The starting design is a nanobody that rests its three CDR loops, plus a little framework, against strands and neighbouring loops of a lipoyl-binding domain-containing protein from Polycladospora coralii. All structures and binding effects here are computed predictions, not laboratory measurements.

Target: MIVRINRIKNSNSRGTIVEVASDYGTIEATWMGEVPDLQKLYDVEFDIPIKLRWGNEIKKSNHNSYSIYSFSESTCLIGKIVSSDRVDNCTLFKIGNSNVLLETIGEVYEAGSMIEVTTPEVLLYNTHV

Starting nanobody: QVQLQESGGGLVQPGGSLTLSCAASGYTFSDYLVGWFRQAPGKENEGVAAIIASSGSTTYADSVKGRFTISRDNAKDTVYLRMNSLKPEDTAIYYCASVILSKYSYSGFDYWGQGTQVTVSS

Computed backbone of the complex, before any changes:
């Protein structure tokens, strides 16, 4: 996903807290590795470092478009299931053309279902593409 | 022009409950992020809970999780904050705010109500 660094904040135990803007919204996230440059565009991968329980952190959405936002201590990501694997407890999720691999517990939904994910933290990795 | 009006504030004892209402008018859009904020004396304004009007998706501050519930009635253009197990630290002026979801940045809600006082005291 292409993001622009709008603000560089403090650090946490994992990396640098940043505010990033994308075509799907603006979030607060943890930037992994070297501190990025303000107002620069990066291609990033998203990681959600928690297990997501169906019906709790991850659930079906009535929202019909891709959207991401942060509020208080949480980030919400709205996207579409690409695939789910019952053996590995993994769900491949997309926001636009960007894939995110989720660790999920519980029910498996059909590919193409819109879902919302709520997480206290999103990790961003520069793909260097 | 969007207008927001809060109601339902008051004095309540610790452990009590209140439900705040945020009535909206002038909406021409189907998809808003609607939030409750609070400001205690001598403290900064803080986000309490938010809801996406179209989907009912909710987000809560850690300090209120499990005690507060945000909900909506789109037919009435009204958002509610049900507050249970109230504590003295919940004492504040509570504000309703809204923004078009696609325009939301971390720093900005566009429309604000006047506020309603909640006081939790013995």
């Amino acid at each position: 996903m292409i993001v622009r660094i709008n603000r560089i904040k403090n650090s946490n135990s994992r990396g640098t807290i940043v505010e990033v803007a994308s075509d799907y919204g603006t979030i607060e996230a943890t930037w992994m590795g070297e501190v990025p440059d303000l107002q620069k565009l990066y291609d990033v991968e998203f990681d959600i470092p928690i297990k997501l329980r169906w019906g709790n952190e991850i659930k079906k959405s009535n929202h019909n478009s891709y959207s991401i936002y942060s509020f208080s201590e949480s980030t919400c990501l709205i996207g579409k299931i690409v695939s789910s694997d019952r053996v590995d407890n993994c769900t491949l999720f997309k926001i636009g053309n960007s894939n995110v691999l989720l660790e999920t517990i519980g029910e498996v939904y059909e590919a193409g279902s819109m879902i919302e994910v709520t997480t206290p933290e999103v990790l961003l990795y520069n793909t260097h593409v | 022009q969007v207008q927001l009006q809060e109601s339902g504030g008051g004095l309540v004892q610790p452990g009590g409950s209140l439900t705040l209402s945020c009535a909206a008018s002038g909406y021409t859009f189907s998809d808003y992020l609607v939030g409750w904020f609070r400001q205690a004396p001598g403290k900064e304004n803080e986000g309490v809970a938010a809801i996406i009007a179209s989907s009912g998706s909710t987000t809560y501050a850690d300090s209120v999780k499990g005690r507060f519930t945000i909900s909506r009635d789109n037919a009435k253009d009204t958002v509610y904050l049900r507050m249970n197990s109230l504590k003295p630290e919940d004492t504040a002026i509570y504000y309703c705010a809204s923004v078009i979801l696609s325009k939301y940045s971390y720093s900005g809600f566009d429309y604000w109500g006047q506020g309603t006082q909640v006081t939790v005291s013995s």

Numbering runs sequentially along each chain, without an antibody scheme. The binder's Leu33, Ile52, Leu101 and Tyr104 gather around the target's Tyr69, while its Phe37, Ala50, Thr59 and Phe109 meet the target's Phe71. Hydrogen bonds run from the binder's Asp31 and Ser54 to the target's His63, from Ser57 to Glu116, and from Thr59 to Tyr69. This design is the running best until a mutant beats it.

The Tyr104→Phe mutant, in CDR3, is predicted to be neither stronger nor weaker. The tyrosine lies against the target's Tyr69 and Ser70 and hydrogen-bonds to the Ser70 backbone. Phenylalanine lacks the hydroxyl and, in a shifted pose, meets the target's Arg4, Ala21 and Ser22 instead, perhaps an even trade.

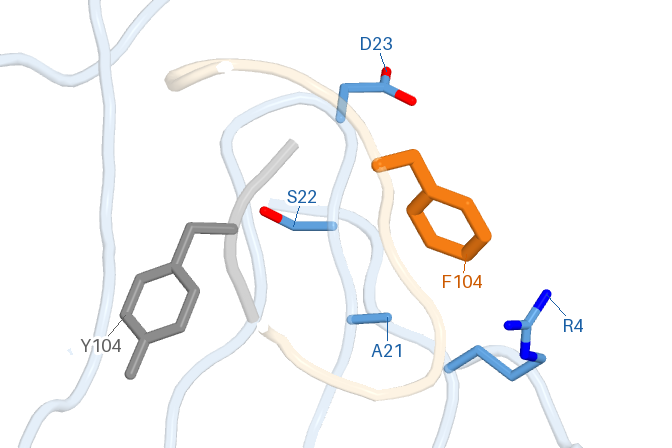
Tyr104→Phe near the target's Arg4, Ala21, Ser22 and Asp23, with the old binder laid onto the new pose (old side chain gray, new orange, target residues blue). Dashes in these pictures mark polar contacts in a single prediction; some don't hold up in repeat predictions, and the text doesn't count them.

With Tyr104→Ile in place, modelled binding stays level. Isoleucine makes no lasting target contact, and the binder's Asp31 loses its bond to the target's His63. The tyrosine's original contacts therefore seem dispensable, though neither replacement earns a place.

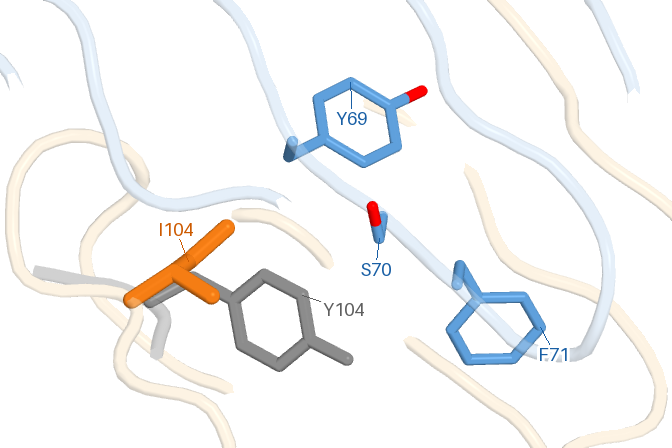
Tyr104→Ile with the target's Tyr69, Ser70 and Phe71.

The predicted effect of Asp31→Asn, in CDR1, is detrimental. Asparagine keeps the shape of the aspartate that bonds to the target's His63 but drops its charge. The complex has no reliable pose, so there are no new contacts to inspect.

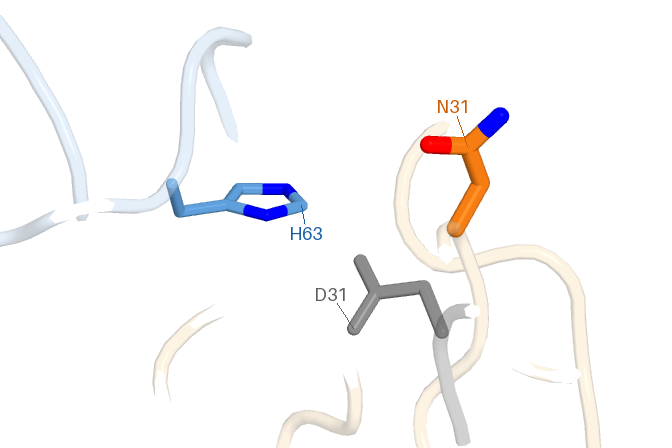
Asp31→Asn beside the target's His63.

The Ser55→Asn mutant shows much poorer computed binding. This CDR2 serine nestles against the target's Asn62 and His63. A larger amide may crowd that loop, although the mutant's placement is too uncertain to tell.

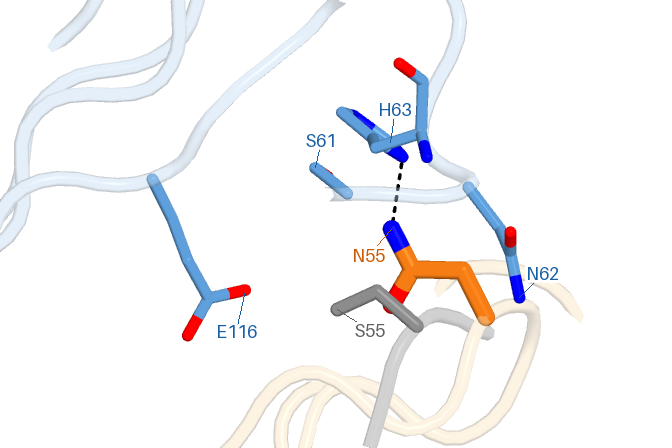
Ser55→Asn with the target's Ser61, Asn62, His63 and Glu116.

Built from the running best, Asp31→Gln is the weaker binder in the prediction, with no dependable pose. Both amides remove the negative charge near the target's His63, which may matter. The hydrogen bond alone is a poor explanation, since Tyr104→Ile loses it at no apparent cost.

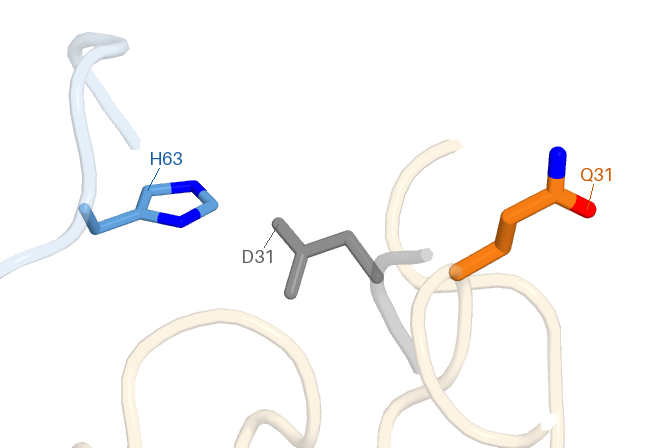
Asp31→Gln beside the target's His63.

With Leu33→Gly, predicted binding falls sharply. The CDR1 leucine presses on the target's Tyr69, and glycine has no side chain to offer that ring. No clear pose emerges, but lost hydrophobic packing and a looser backbone are plausible causes.

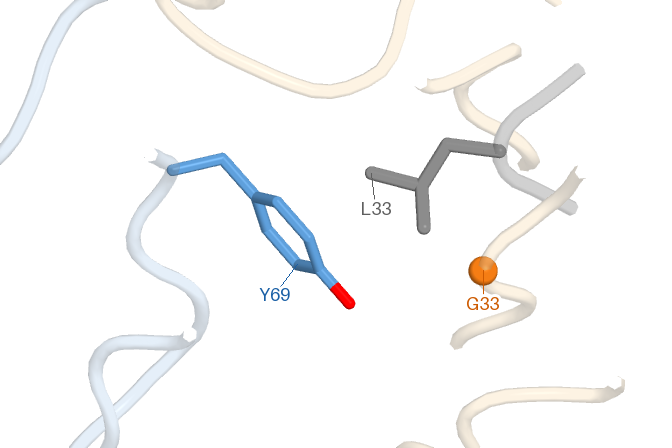
Leu33→Gly beside the target's Tyr69.

The modelled effect of Ser57→Arg, in CDR2, is unfavorable. Serine hydrogen-bonds to the target's Glu116, and arginine could in principle form a salt bridge there. The complex never settles convincingly, however, perhaps because the side chain is too long for the site.

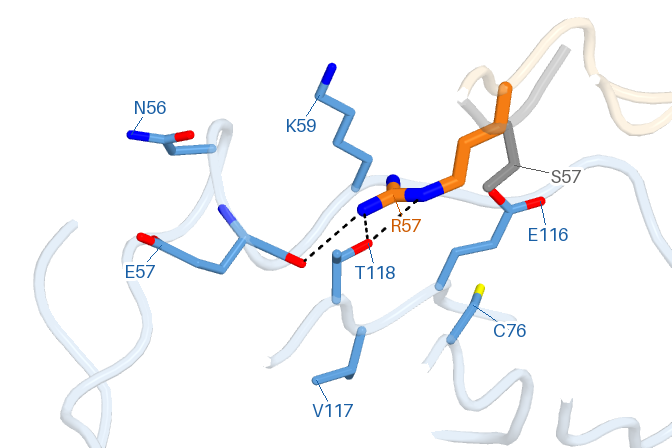
Ser57→Arg with the target's Asn56, Glu57, Lys59, Cys76, Glu116, Val117 and Thr118.

The Asp31→Tyr mutant shows far poorer predicted binding. A bulky neutral ring replaces the small acid facing the target's His63, leaving the pose unresolved. Every replacement tried here removes the charge, and the ring's size may add a further penalty.

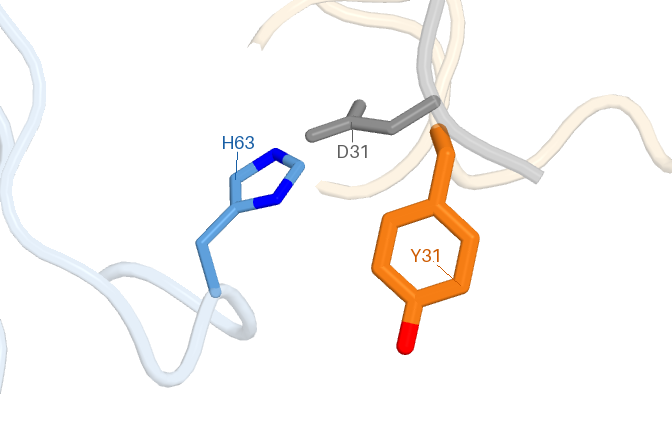
Asp31→Tyr beside the target's His63.

The Ser57→Pro mutant is computed to bind about as well as the running best, and is not kept. Proline swaps serine's hydrogen bond for packing against the target's Ile78 and Glu116. The binder's Ile52 gains contact with the target's His63, and Ser55 bonds to that histidine as Asp31 lets go. The binder's Thr59 now leans on the target's Tyr69 instead of bonding to it. Taken with arginine, this suggests that compactness matters more at 57 than the bond.

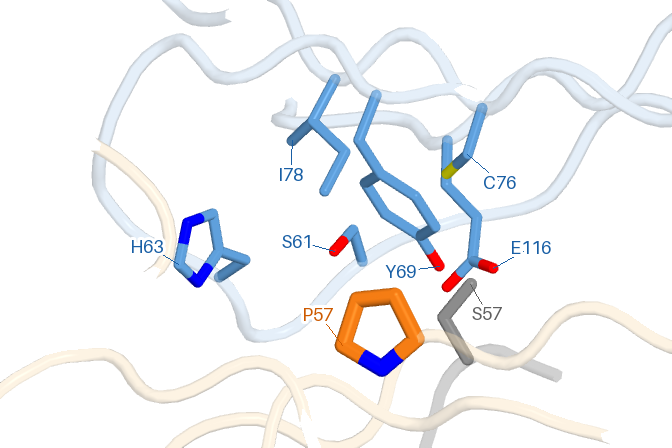
Ser57→Pro with the target's Ser61, His63, Tyr69, Cys76, Ile78 and Glu116.

With Ile52→Pro, expected binding drops steeply, and no trustworthy pose remains. The isoleucine gives the target's Tyr69 a branched hydrophobic partner. Proline reaches less far and lacks a backbone NH, so it could both thin that packing and distort CDR2.

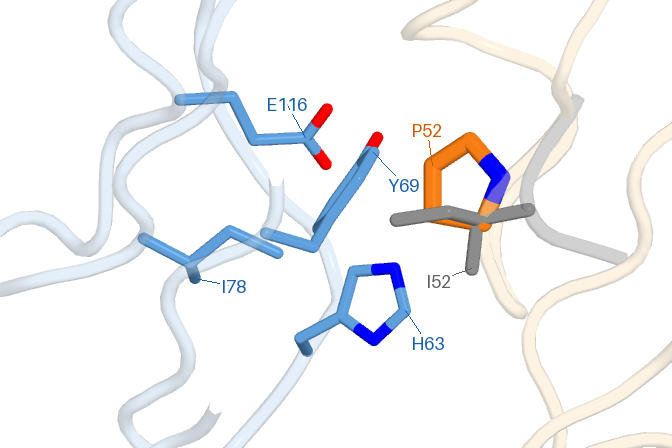
Ile52→Pro with the target's His63, Tyr69, Ile78 and Glu116.

The computed effect of Ala50→Val, in CDR2, is detrimental. Alanine's methyl sits against the target's Phe71. Valine is more hydrophobic, but its extra methyls may not fit, an inference the uncertain pose cannot confirm.

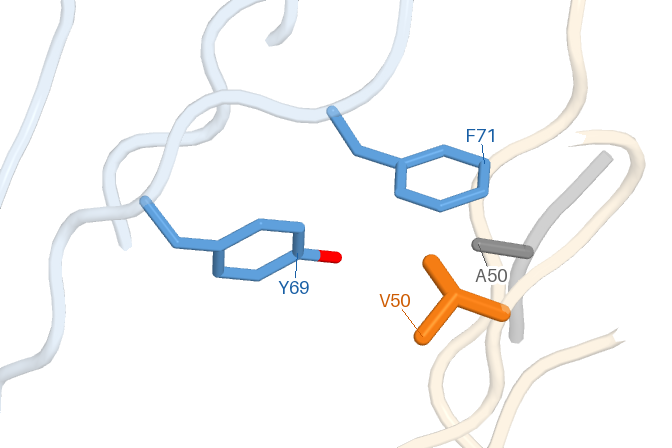
Ala50→Val with the target's Tyr69 and Phe71.

The Ser102→Gly mutant shows far better predicted binding and becomes the running best. This CDR3 serine has no persistent target contact, whereas glycine hydrogen-bonds through its backbone to the target's Ser67. The pose shifts, the binder's Tyr104 gains the target's Ala21, and the backbone of its Tyr106 bonds to the target's Asn6. Meanwhile the binder's Asp31 and Ser55 release the target's His63, and Thr59 loses its bond to Tyr69. The gain probably comes from reseating CDR3 as a whole.

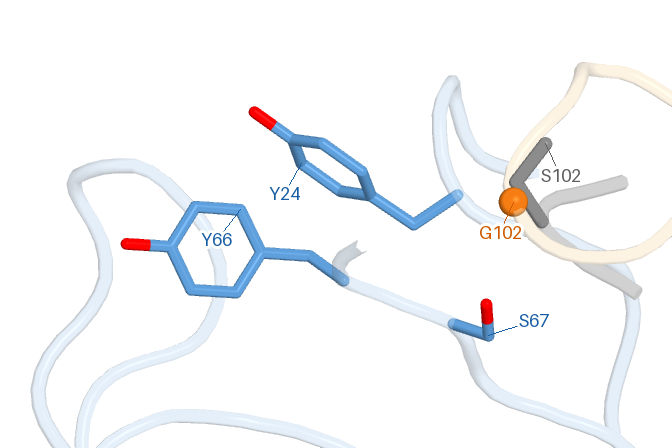
Ser102→Gly near the target's Tyr24, Tyr66 and Ser67, with the old binder laid onto the new pose.

Added to this running best, Ala50→Gln is predicted to make a much weaker binder, with no credible pose. A long polar side chain replaces the methyl against the target's Phe71. As with valine, lack of room is a likely explanation.

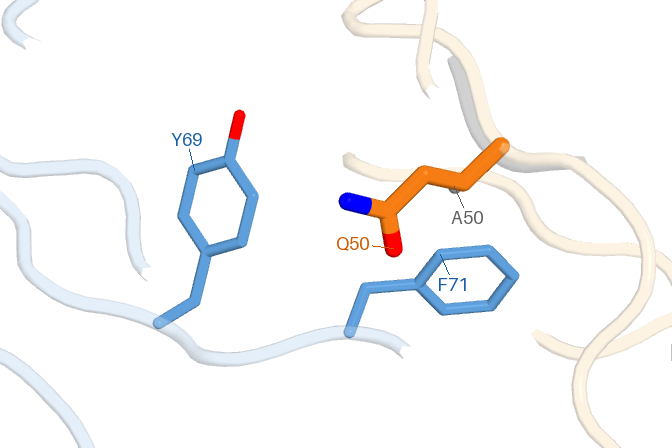
Ala50→Gln with the target's Tyr69 and Phe71.

With Ser105→Phe, modelled binding falls a long way. This CDR3 serine bonds through its backbone to the target's Thr26, while phenylalanine rests on the target's Arg4 instead. The binder's Thr59 regains its bond to the target's Tyr69, but Gly102, Tyr104 and Tyr106 lose their holds on the target's Ser67, Ala21 and Asn6. The ring seems to pry the loop from its seat.

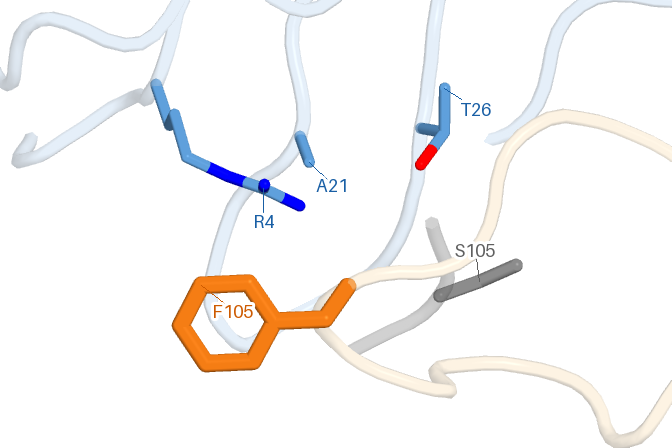
Ser105→Phe with the target's Arg4, Ala21 and Thr26.

The predicted effect of Gly108→Leu, also in CDR3, is favorable, making this the running best with Gly102 retained. Glycine only grazes the target's Thr26. Leucine spreads across the target's Glu19, Thr26 and Ile27, and the binder's Ser105 adds a side-chain bond to Thr26. Leucine probably fills an empty space, since even glutamate and threonine offer carbon atoms to pack against.

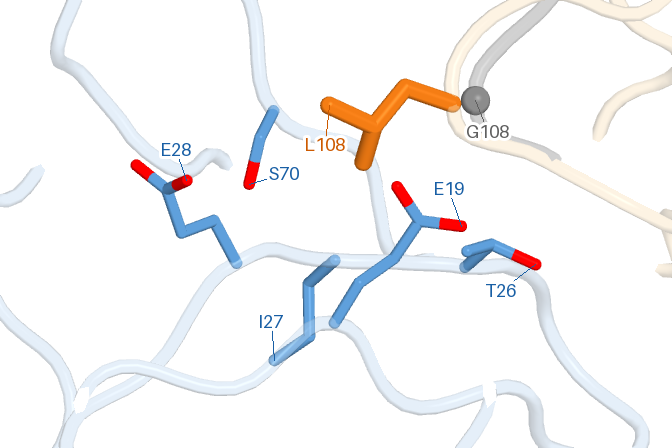
Gly108→Leu with the target's Glu19, Thr26, Ile27, Glu28 and Ser70.

The Gly102→Gln mutant shows essentially unchanged computed binding, so glycine stays. Glutamine bonds to the target's Ser67 through its side chain rather than its backbone, and touches the target's Ser65. The binder's Lys103 switches backbone partners from the target's Gly25 to Asp23, while its Tyr104 bonds to the target's Ile2 backbone and its Thr59 to Tyr69. Against that, the binder's Leu101 leaves the target's His63 and Tyr69. Small size evidently isn't required at 102; what glycine and glutamine share, and serine lacks, is a bond to Ser67.

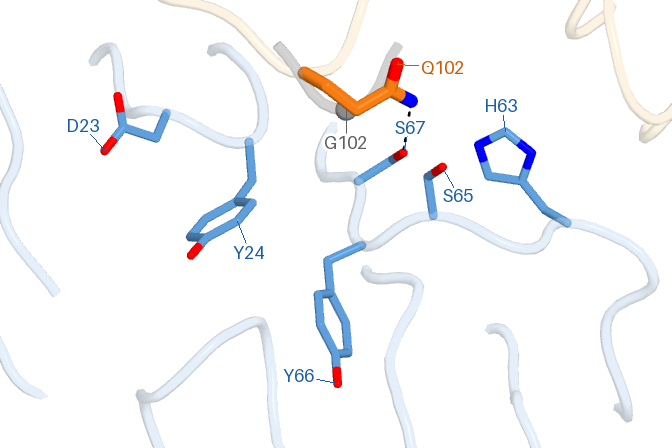
Gly102→Gln with the target's Asp23, Tyr24, His63, Ser65, Tyr66 and Ser67.

The best design overall carries Ser102→Gly and Gly108→Leu. It is predicted to bind far better than the start, and its interface is modelled with confidence.

Final nanobody: QVQLQESGGGLVQPGGSLTLSCAASGYTFSDYLVGWFRQAPGKENEGVAAIIASSGSTTYADSVKGRFTISRDNAKDTVYLRMNSLKPEDTAIYYCASVILGKYSYSLFDYWGQGTQVTVSS

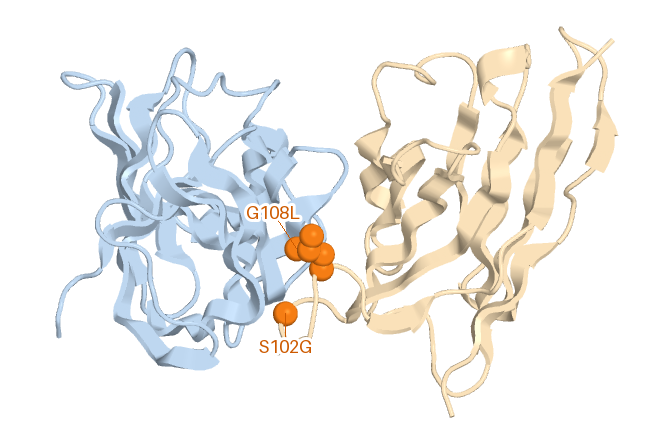
The final complex, with the target pale blue, the binder pale orange and side chains that differ from the start as orange spheres.

For this target, the predictions favor a close hydrophobic fit around its Tyr69 and Phe71. The binder's Leu33, Ile52 and Leu101 cover the first, and Phe37, Ala50, Thr59 and Phe109 the second. Keep aliphatic bulk at 33 and 52, and keep 50 tiny. Toward the target's Asn62, His63 and Glu116, the models favor compact residues, with serine at 54 and 55 and serine or proline at 57. Aspartate is the safest choice at 31, although it has no steady target contact in the final complex.

In CDR3, the predictions favor a residue at 102 that bonds to the target's Ser67, followed by backbone bonds from the binder's 103 through 106 to the target's Gly25, Asp23, Thr26 and Asn6. The binder's Tyr104 now also engages the target's Arg4 and Ala21, so its earlier tolerance of replacement may not carry over. Serine suits 105, and leucine at 108 covers the target's Glu19, Thr26 and Ile27. The changes to avoid, on these predictions, are glycine at 33, proline at 52, amides or tyrosine at 31, and extra bulk at 50, 55 or 105, along with a long arginine at 57.